# Tuning an antibody against a Streptomyces DSBA-like protein

The target is a DSBA-like thioredoxin domain-containing protein from Streptomyces.

Target sequence: MFAEFAVISLARPRPFREPECMPSGMGWRRWVRQALPRRTARTCCWYHGGDWHAVSAMALDVLNRAWAQGIAAEDMEEFAVAHAAAAGADRWQSEALATLFSVSDAIQPASESGYVNGQHRSQAMLEAGVRRTVVLWIVPAT

Starting antibody Fv, numbered sequentially along each chain: VH: QVQLQESGPGLVKPSQTLSLTCSFSGFDSDIPSVWVGWIRQPSGKGLEWLAHISLQDDAAYNPSLKSRLTISKDTSKNQVSLKITSVTAADTAVYFCARATLSIHALDSWGQGTLVTVSS VL: DIQMTQSTSSLSASVGDRVTITCRASQSVDKYLNWYQQKPGKAVKLLIYWASILHSGVPSRFSGSGSGTDYTLTISSLQQEDFATYFCQQTLRGRATFGQGTKLEIK

The predicted pose of the binder on its target:
Amino acid sequence: MFAEFAVISLARPRPFREPECMPSGMGWRRWVRQALPRRTARTCCWYHGGDWHAVSAMALDVLNRAWAQGIAAEDMEEFAVAHAAAAGADRWQSEALATLFSVSDAIQPASESGYVNGQHRSQAMLEAGVRRTVVLWIVPAT
Amino acid sequence: QVQLQESGPGLVKPSQTLSLTCSFSGFDSDIPSVWVGWIRQPSGKGLEWLAHISLQDDAAYNPSLKSRLTISKDTSKNQVSLKITSVTAADTAVYFCARATLSIHALDSWGQGTLVTVSS
Amino acid sequence: DIQMTQSTSSLSASVGDRVTITCRASQSVDKYLNWYQQKPGKAVKLLIYWASILHSGVPSRFSGSGSGTDYTLTISSLQQEDFATYFCQQTLRGRATFGQGTKLEIK
């Protein structure tokens, strides 16, 4: 199920693909970033290439609209892309939004303190000072 | 602290329109996935969901009742309203409003309910 | 439309008993299933959300389990204050469908 989460409540990201622009270990700095965010797009990697505040706002709007219309989880990516187009999103924003609603690529927190997926996007959102986002939460079978 | 309070007419004549208002407070303004919904319970019976509305005006309705239901909000007053047209004795119930968020997909705060009786 | 069925409308039990209340959906609800407690004269309380997650402030004697169409609420050691009516609810696709309720009474 896709759900709204506070970015600071996600586990500490440990990104591994972009070591020079995404150092791991964002600990107490997570709260500093919420106060002093980096909002300017950069060219160092895709994860820093656009406005995560705009993407997060669209993601939350998509979550509400999709639930009202009964959109199934497997259709959420297509629904989100259509919403981004109607909202006039740029190419990067549309791509970023699509990844948040892809069942295979979505941010997926683990039950304890890690990630199944989405550490780099979570890191980028923390650096940008994004407060809330959308995750794919899978409740384990008992 | 999240609080919800229902208000309604108490007594409504058959064929009239029933109007209910939910006044709410204590919502975190940073949480855009908030929904306010209406649930009713006839005496000695179970809970029946009627409708939900988001604070961005998305709405969902119980399909068996949809033609008779209208849910709306007034953000300036922190109120959600429900109208039920062409009421009958079957609409006699306690009416609850409740809050949901898409953080947990559940009704985590409920009002105490207000009784509405449709007199025959 | 999804129907939620609680096959037991009334259940008698004693303090200290282990109690299980069942709920069945007419189709899979993907763990979008919640449990609520209702007592006369009190606001309805959320107990369990997402089939098995205990809501804040709910005693640890309450637990939920299940997947697909079959779900259970368990009270491991029944207390005096647990005599109430219990409802399951699905929240899939902007809907909120309740089961008929199970009234838990003093034996």
């Amino acid at each position: 199920m896709f759900a709204e989460f506070a970015v600071i409540s996600l586990a500490r990201p440990r990104p591994f693909r972009e070591p020079e622009c995404m150092p791991s270990g964002m600990g107490w700095r997570r709260w500093v970033r919420q106060a002093l965010p980096r909002r300017t797009a950069r060219t160092c990697c895709w994860y820093h290439g656009g406005d995560w505040h705009a993407v997060s706002a669209m993601a939350l709007d998509v979550l509400n609209r999709a639930w009202a219309q009964g959109i199934a989880a497997e259709d959420m990516e297509e629904f989100a892309v259509a919403h981004a187009a109607a909202a006039g999103a740029d190419r990067w924003q549309s791509e970023a939004l699509a990844t948040l609603f892809s069942v295979s690529d979505a941010i997926q927190p683990a039950s304890e303190s890690g990630y199944v997926n989405g550490q780099h996007r979570s890191q980028a959102m923390l650096e940008a000072g994004v407060r809330r986002t959308v995750v794919l939460w899978i409740v384990p079978a008992t | 602290q999240v609080q919800l309070q229902e208000s309604g007419p108490g007594l409504v004549k058959p064929s009239q329109t029933l109007s209910l208002t939910c006044s709410f407070s204590g919502f975190d303004s940073d949480i855009p996935s908030v929904w306010v919904g209406w649930i009713r319970q006839p005496s000695g019976k179970g809970l029946e969901w009627l409708a939900h509305i988001s604070l961005q005006d998305d709405a969902a309705y119980n399909p068996s009742l949809k033609s008779r239901l209208t849910i709306s909000k007034d953000t300036s007053k922190n109120q959600v309203s429900l109208k039920i047209t062409s009421v009958t004795a079957a609409d006699t119930a306690v009416y609850f409003c409740a809050r949901a968020t898409l953080s947990i997909h559940a009704l985590d705060s409920w009002g105490q309910g207000t009784l509405v009786t449709v007199s025959s | 439309d999804i129907q939620m069925t609680q096959s037991t409308s009334s259940l008698s039990a004693s303090v200290g008993d282990r109690v299980t209340i069942t709920c069945r959906a007419s189709q899979s609800v993907d763990k979008y299933l919640n449990w609520y407690q209702q007592k006369p004269g009190k606001a309805v309380k959320l107990l369990i959300y997402w089939a098995s997650i205990l809501h804040s402030g709910v005693p640890s004697r309450f637990s939920g389990s299940g997947s697909g169409t079959d779900y259970t609420l368990t009270i491991s050691s029944l207390q005096q204050e647990d005599f109430a009516t219990y409802f399951c609810q699905q929240t899939l696709r902007g809907r909120a469908t309740f089961g008929q309720g199970t009234k838990l009474e003093i034996k």

All the structures and binding outcomes here come from computation, and none has been measured.

## The heavy loops and the target's N-terminal strand

The first step, heavy D30→W + heavy L102→M + heavy H105→E, ranks far worse than the starting design. Originally, heavy D30 forms a salt bridge with target R131, and heavy H105 hydrogen-bonds to the backbone of target F2. Heavy L102 pairs backbone to backbone with target E4 while resting against L63, N64 and W67 on a target helix. The variant cannot be placed reliably, and any of its substitutions could be responsible.

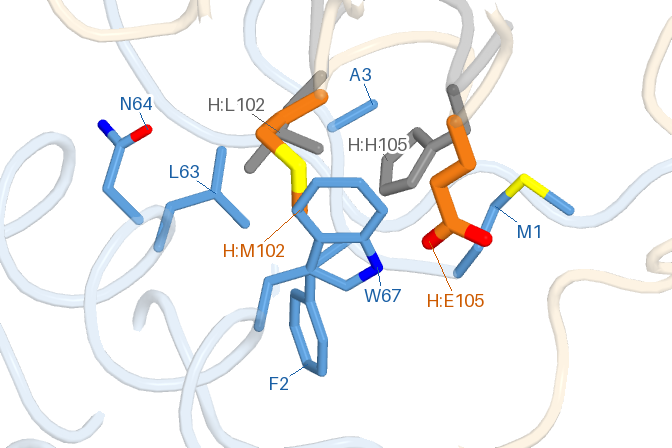
Heavy L102→M + heavy H105→E, overlaid on the earlier pose near target F2, L63, N64 and W67, with old side chains in gray, new ones in orange and target residues in blue. Only one of the repeated predictions is pictured each time, with dashes for its possible hydrogen bonds; a bond that most other predictions lack is treated as absent in the text.

Heavy P32→K + heavy H105→M, also made from the start, is expected to hurt badly. It puts a flexible, charged lysine where proline lay against target L60, and removes the histidine that bonded to target F2. Both are plausible costs, but the modelled complex is too uncertain to show the new contacts.

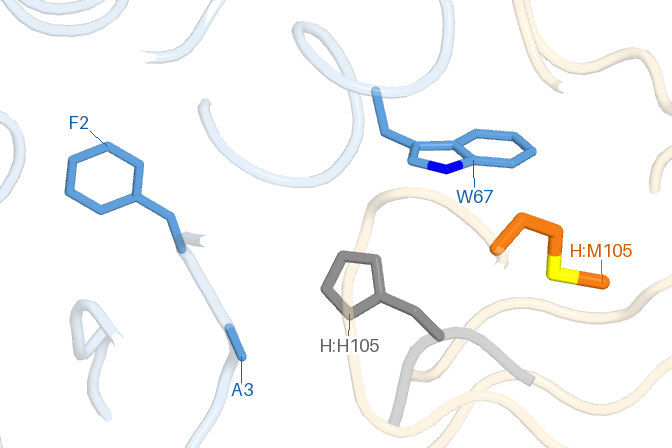
Heavy H105→M beside target F2, A3 and W67.

## Where heavy and light chains meet the helix and strands

With heavy W35→Y + light Y32→F, the antibody ranks far below the start. Heavy W35 spreads across target N64, W67 and A68 and hydrogen-bonds to N64, while light Y32 leans on target M1. Both replacements stay aromatic, yet no dependable pose emerges. The larger ring of tryptophan, the hydroxyl of tyrosine, or both may matter.

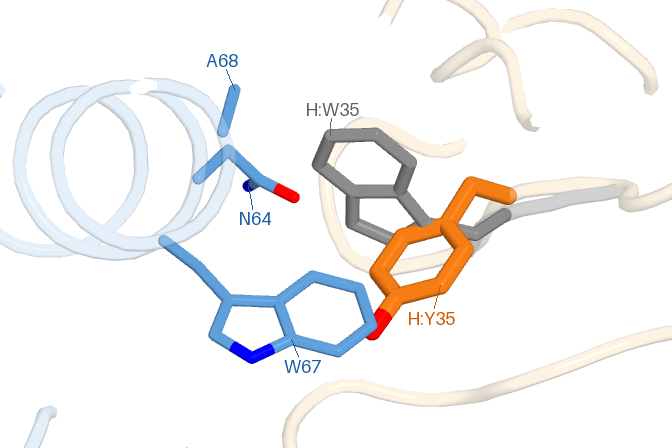
Heavy W35→Y, overlaid on the earlier pose, with target N64, W67 and A68.

Heavy S103→T + light K31→G + light T91→N is expected to help greatly, and all three carry forward in the best design so far. Heavy 103 gives up a hydrogen bond to the backbone of target E4 and only grazes that area. Light 91 trades a backbone hydrogen bond to target W67 for packing against it, and light 31 stays peripheral.

The clearer gains are at light Y32, which now hydrogen-bonds to the backbones of target M1 and W137 and contacts V139. Better seating of this loop may outweigh the loss of salt bridges to target R65 and R131, though no single substitution can take the credit.

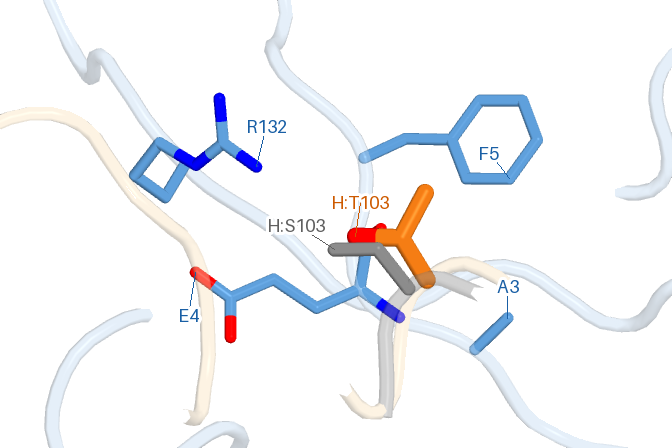
Heavy S103→T among target A3, E4, F5 and R132.

Against this new baseline, heavy S33→R + light L92→Y ranks far worse. Heavy S33 holds target E4 through both backbone and side-chain hydrogen bonds. Arginine might seem a natural partner for glutamate, but it loses both bonds and lies against target L60 and N64, perhaps because it is too long. Light 92 also loses its faint contact with target M1 and W67.

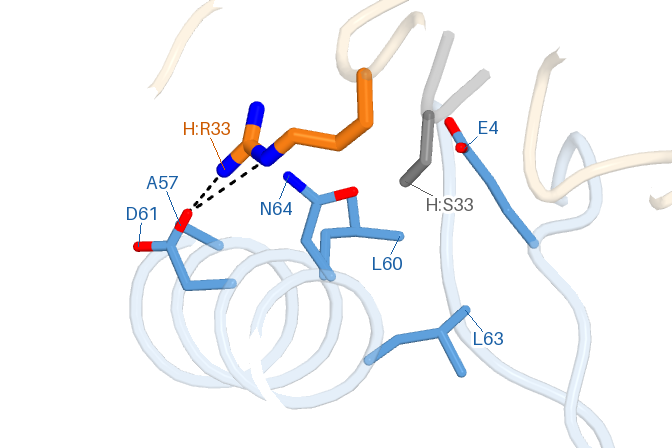
Heavy S33→R with target E4, L60 and N64.

The next step, heavy W35→Y + light Y32→F + light N91→S, is expected to hurt severely. No trustworthy pose results, so the old contacts offer the only clues. Phenylalanine lacks the hydroxyl that light Y32 offers to the backbones of target M1 and W137, and the other two substitutions shrink side chains that sit against target W67.

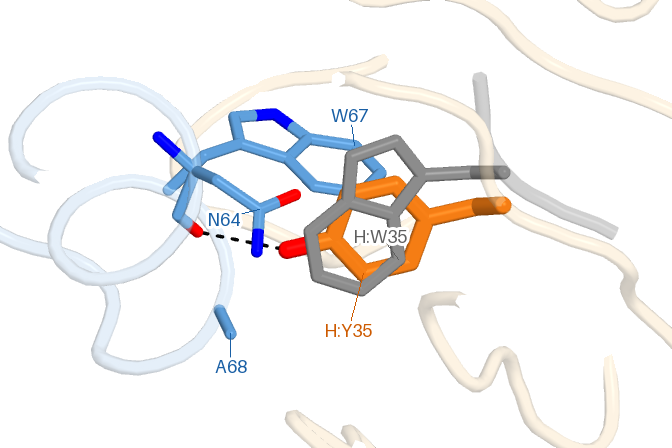
Heavy W35→Y next to target N64, W67 and A68.

## The heavy chain along the helix

Heavy D58→Y + heavy L102→F ranks far worse than the best design so far. Tyrosine replaces a like-charge encounter with target D61 by a hydrogen bond, and phenylalanine keeps leucine's contacts with target E4, L63, N64 and W67. The contacts do not explain the drop, though the bulkier rings may fit less comfortably.

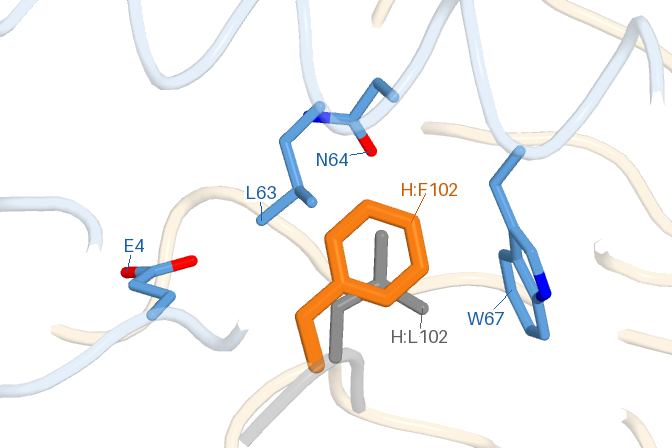
Heavy L102→F with target E4, L63, N64 and W67.

Combining heavy W35→V + heavy A59→E + light S52→T is expected to hurt greatly, and leaves the antibody's placement uncertain. Before the change, heavy A59 only brushes target A68 and light S52 has no lasting contact. That makes the loss of tryptophan's broad face on the helix the likeliest cause, although the added charge could contribute.

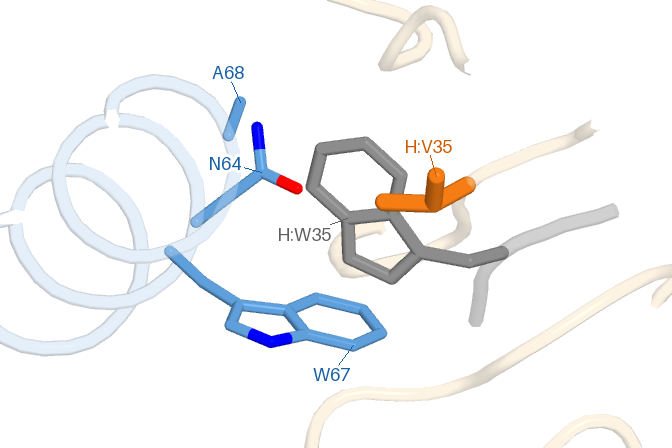
Heavy W35→V beside target N64, W67 and A68.

With heavy A59→S + heavy L107→I, the antibody ranks better, and both substitutions are kept. Heavy 59 still only skims target A68, and heavy 107 makes no steady contact before or after. Nearby, heavy D58 regains its salt bridge with target R65 and no longer crowds the like-charged D61, while the backbone of heavy D30 gains a hydrogen bond to target R132. The benefit is probably indirect, through small shifts in the loops.

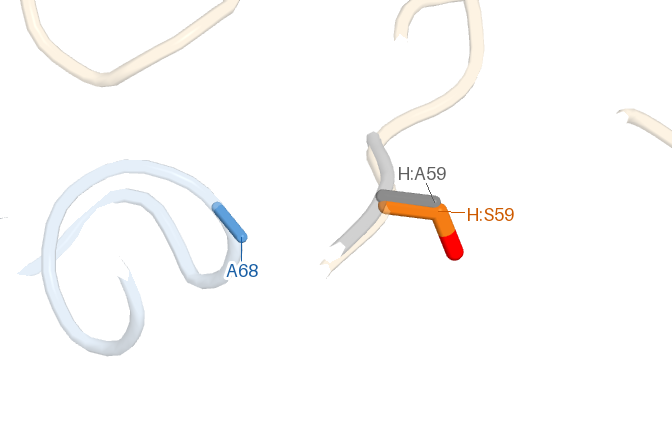
Heavy A59→S next to target A68.

## Heavy CDR3 between strand and helix

Heavy D30→P + heavy L102→V ranks far below the updated design. Proline loses the salt bridge to target R131 and the hydrogen bond to R132. The shorter valine still touches target L63 and W67, but loses N64 and the backbone pairing with E4. Heavy S33 also lets go of target E4, and new hydrogen bonds elsewhere apparently fail to compensate.

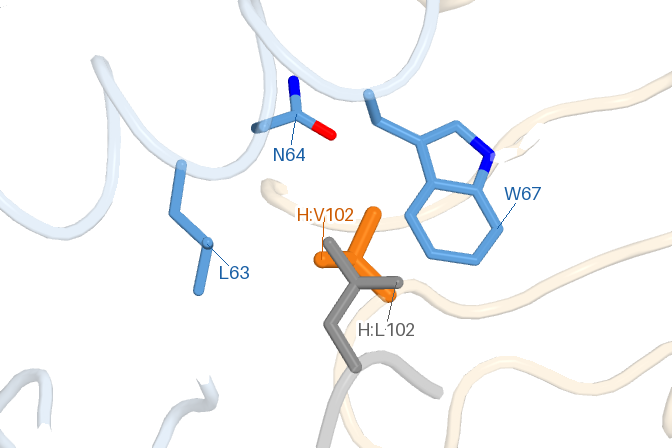
Heavy L102→V against target L63, N64 and W67.

The pair heavy T103→Y + light Y32→M is expected to hurt badly. Heavy 103 moves its contact from target E4 to F5. Methionine at light 32 still rests on target M1, but loses V139 and the hydrogen bonds to the M1 and W137 backbones. This fits a role for the light Y32 hydroxyl, though the extra bulk at heavy 103 may share the blame.

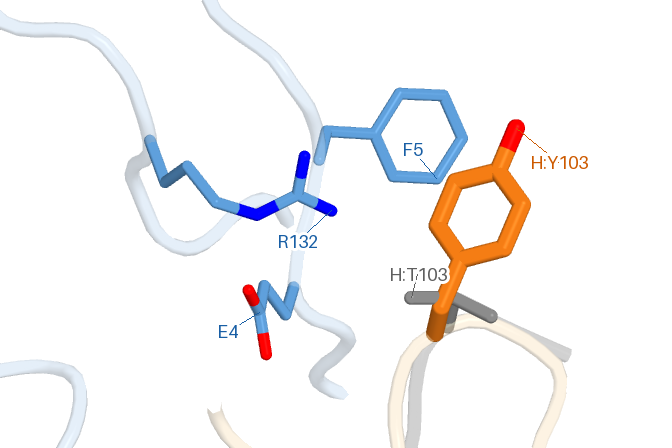
Heavy T103→Y among target E4, F5 and R132.

Heavy D57→G + heavy A100→N is expected to help, giving a new best design so far. Alanine at heavy 100 has no stable contact, whereas the longer asparagine reaches target W67. Heavy 57 stays off the target. Light N91 stops packing against W67, but heavy P32, heavy H105 and light S67 pick up target L60, A3 and A141, respectively. The added reach may explain the gain, as may a loop made more flexible by glycine.

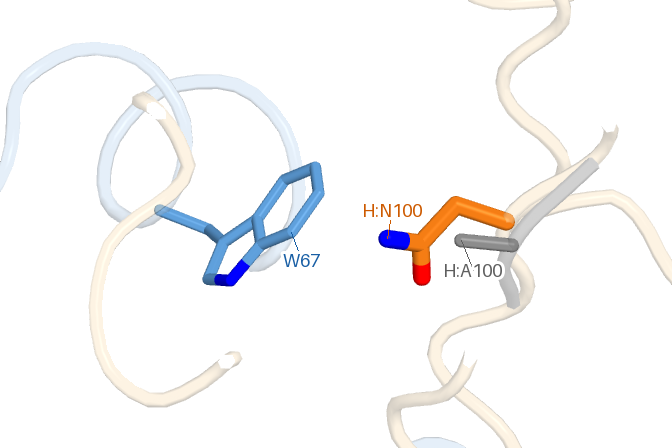
Heavy A100→N beside target W67.

## The C-terminal strand and the helix face

Built on that design, light W50→P + light G94→S ranks worse. Light W50 covers target W137 and V139, and the much smaller proline keeps only V139. Serine at light 94 touches target W67 but loses glycine's backbone pairing with it, possibly because that bond needs glycine's freedom to bend. New contacts from light A51 to target V139 and P140 seem insufficient to make up the difference.

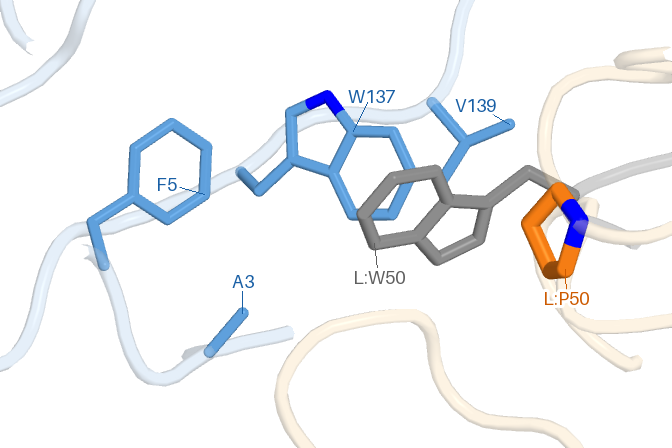
Light W50→P with target A3, F5, W137 and V139.

Heavy P32→V + heavy W35→T is expected to hurt. Valine keeps proline's contact with target L60 and adds backbone hydrogen bonds to E4 and N64. Threonine, however, scarcely reaches target N64 and W67, giving up tryptophan's hydrogen bond and broad coverage. New bonds from heavy V34 and Q56 to target N64 may help explain why the drop is milder than in the other steps that replace heavy W35.

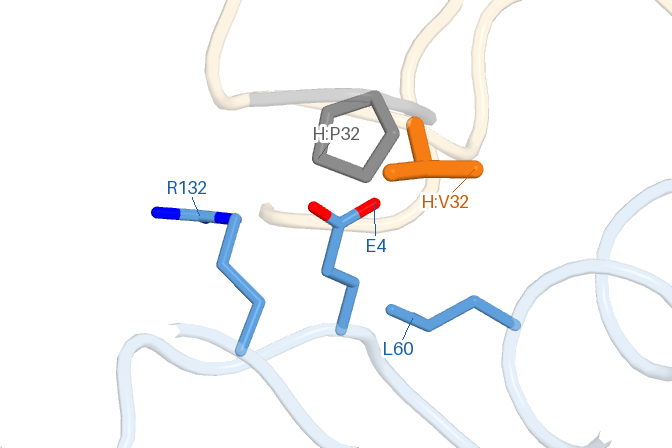
Heavy P32→V near target E4, L60 and R132.

## The whole interface

The best design overall carries heavy D57→G + A59→S + A100→N + S103→T + L107→I and light K31→G + T91→N. It ranks far better than the start, and its interface is predicted with confidence.

Final sequence: VH: QVQLQESGPGLVKPSQTLSLTCSFSGFDSDIPSVWVGWIRQPSGKGLEWLAHISLQGDSAYNPSLKSRLTISKDTSKNQVSLKITSVTAADTAVYFCARNTLTIHAIDSWGQGTLVTVSS VL: DIQMTQSTSSLSASVGDRVTITCRASQSVDGYLNWYQQKPGKAVKLLIYWASILHSGVPSRFSGSGSGTDYTLTISSLQQEDFATYFCQQNLRGRATFGQGTKLEIK

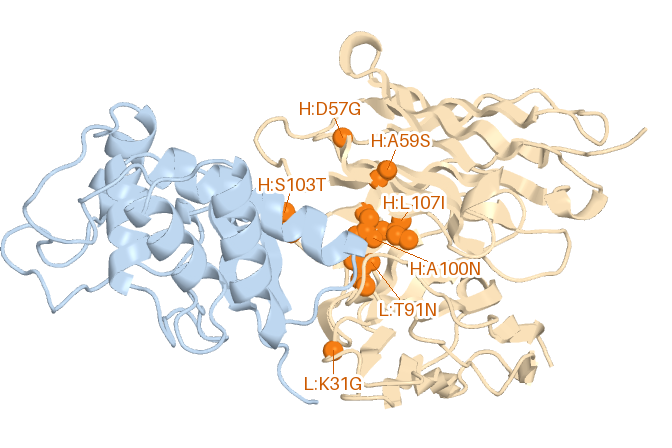
The final complex, with the target in pale blue, the antibody in pale orange and side chains that differ from the start as orange spheres.

The predictions favor a binder that surrounds target W67 and N64 while hydrogen-bonding to the neighboring strands. On the helix, that means a broad tryptophan at heavy 35, a medium-sized leucine at heavy 102 and glycine at light 94, with asparagines at heavy 100 and light 91 and an acidic heavy D58 facing target R65. Along the strands, they favor a small, polar heavy S33 at target E4, heavy H105 at the F2 backbone, the hydroxyl of light Y32 bridging target M1 and W137, and light W50 covering W137 and V139.

Every step combines substitutions, so these individual preferences are inferences. Still, the predictions argue against shrinking the interface tryptophans, replacing light Y32 or heavy L102 and H105, and putting bulky side chains at heavy 33 or 103. They favor keeping that core and adjusting the positions around it with small or similar residues.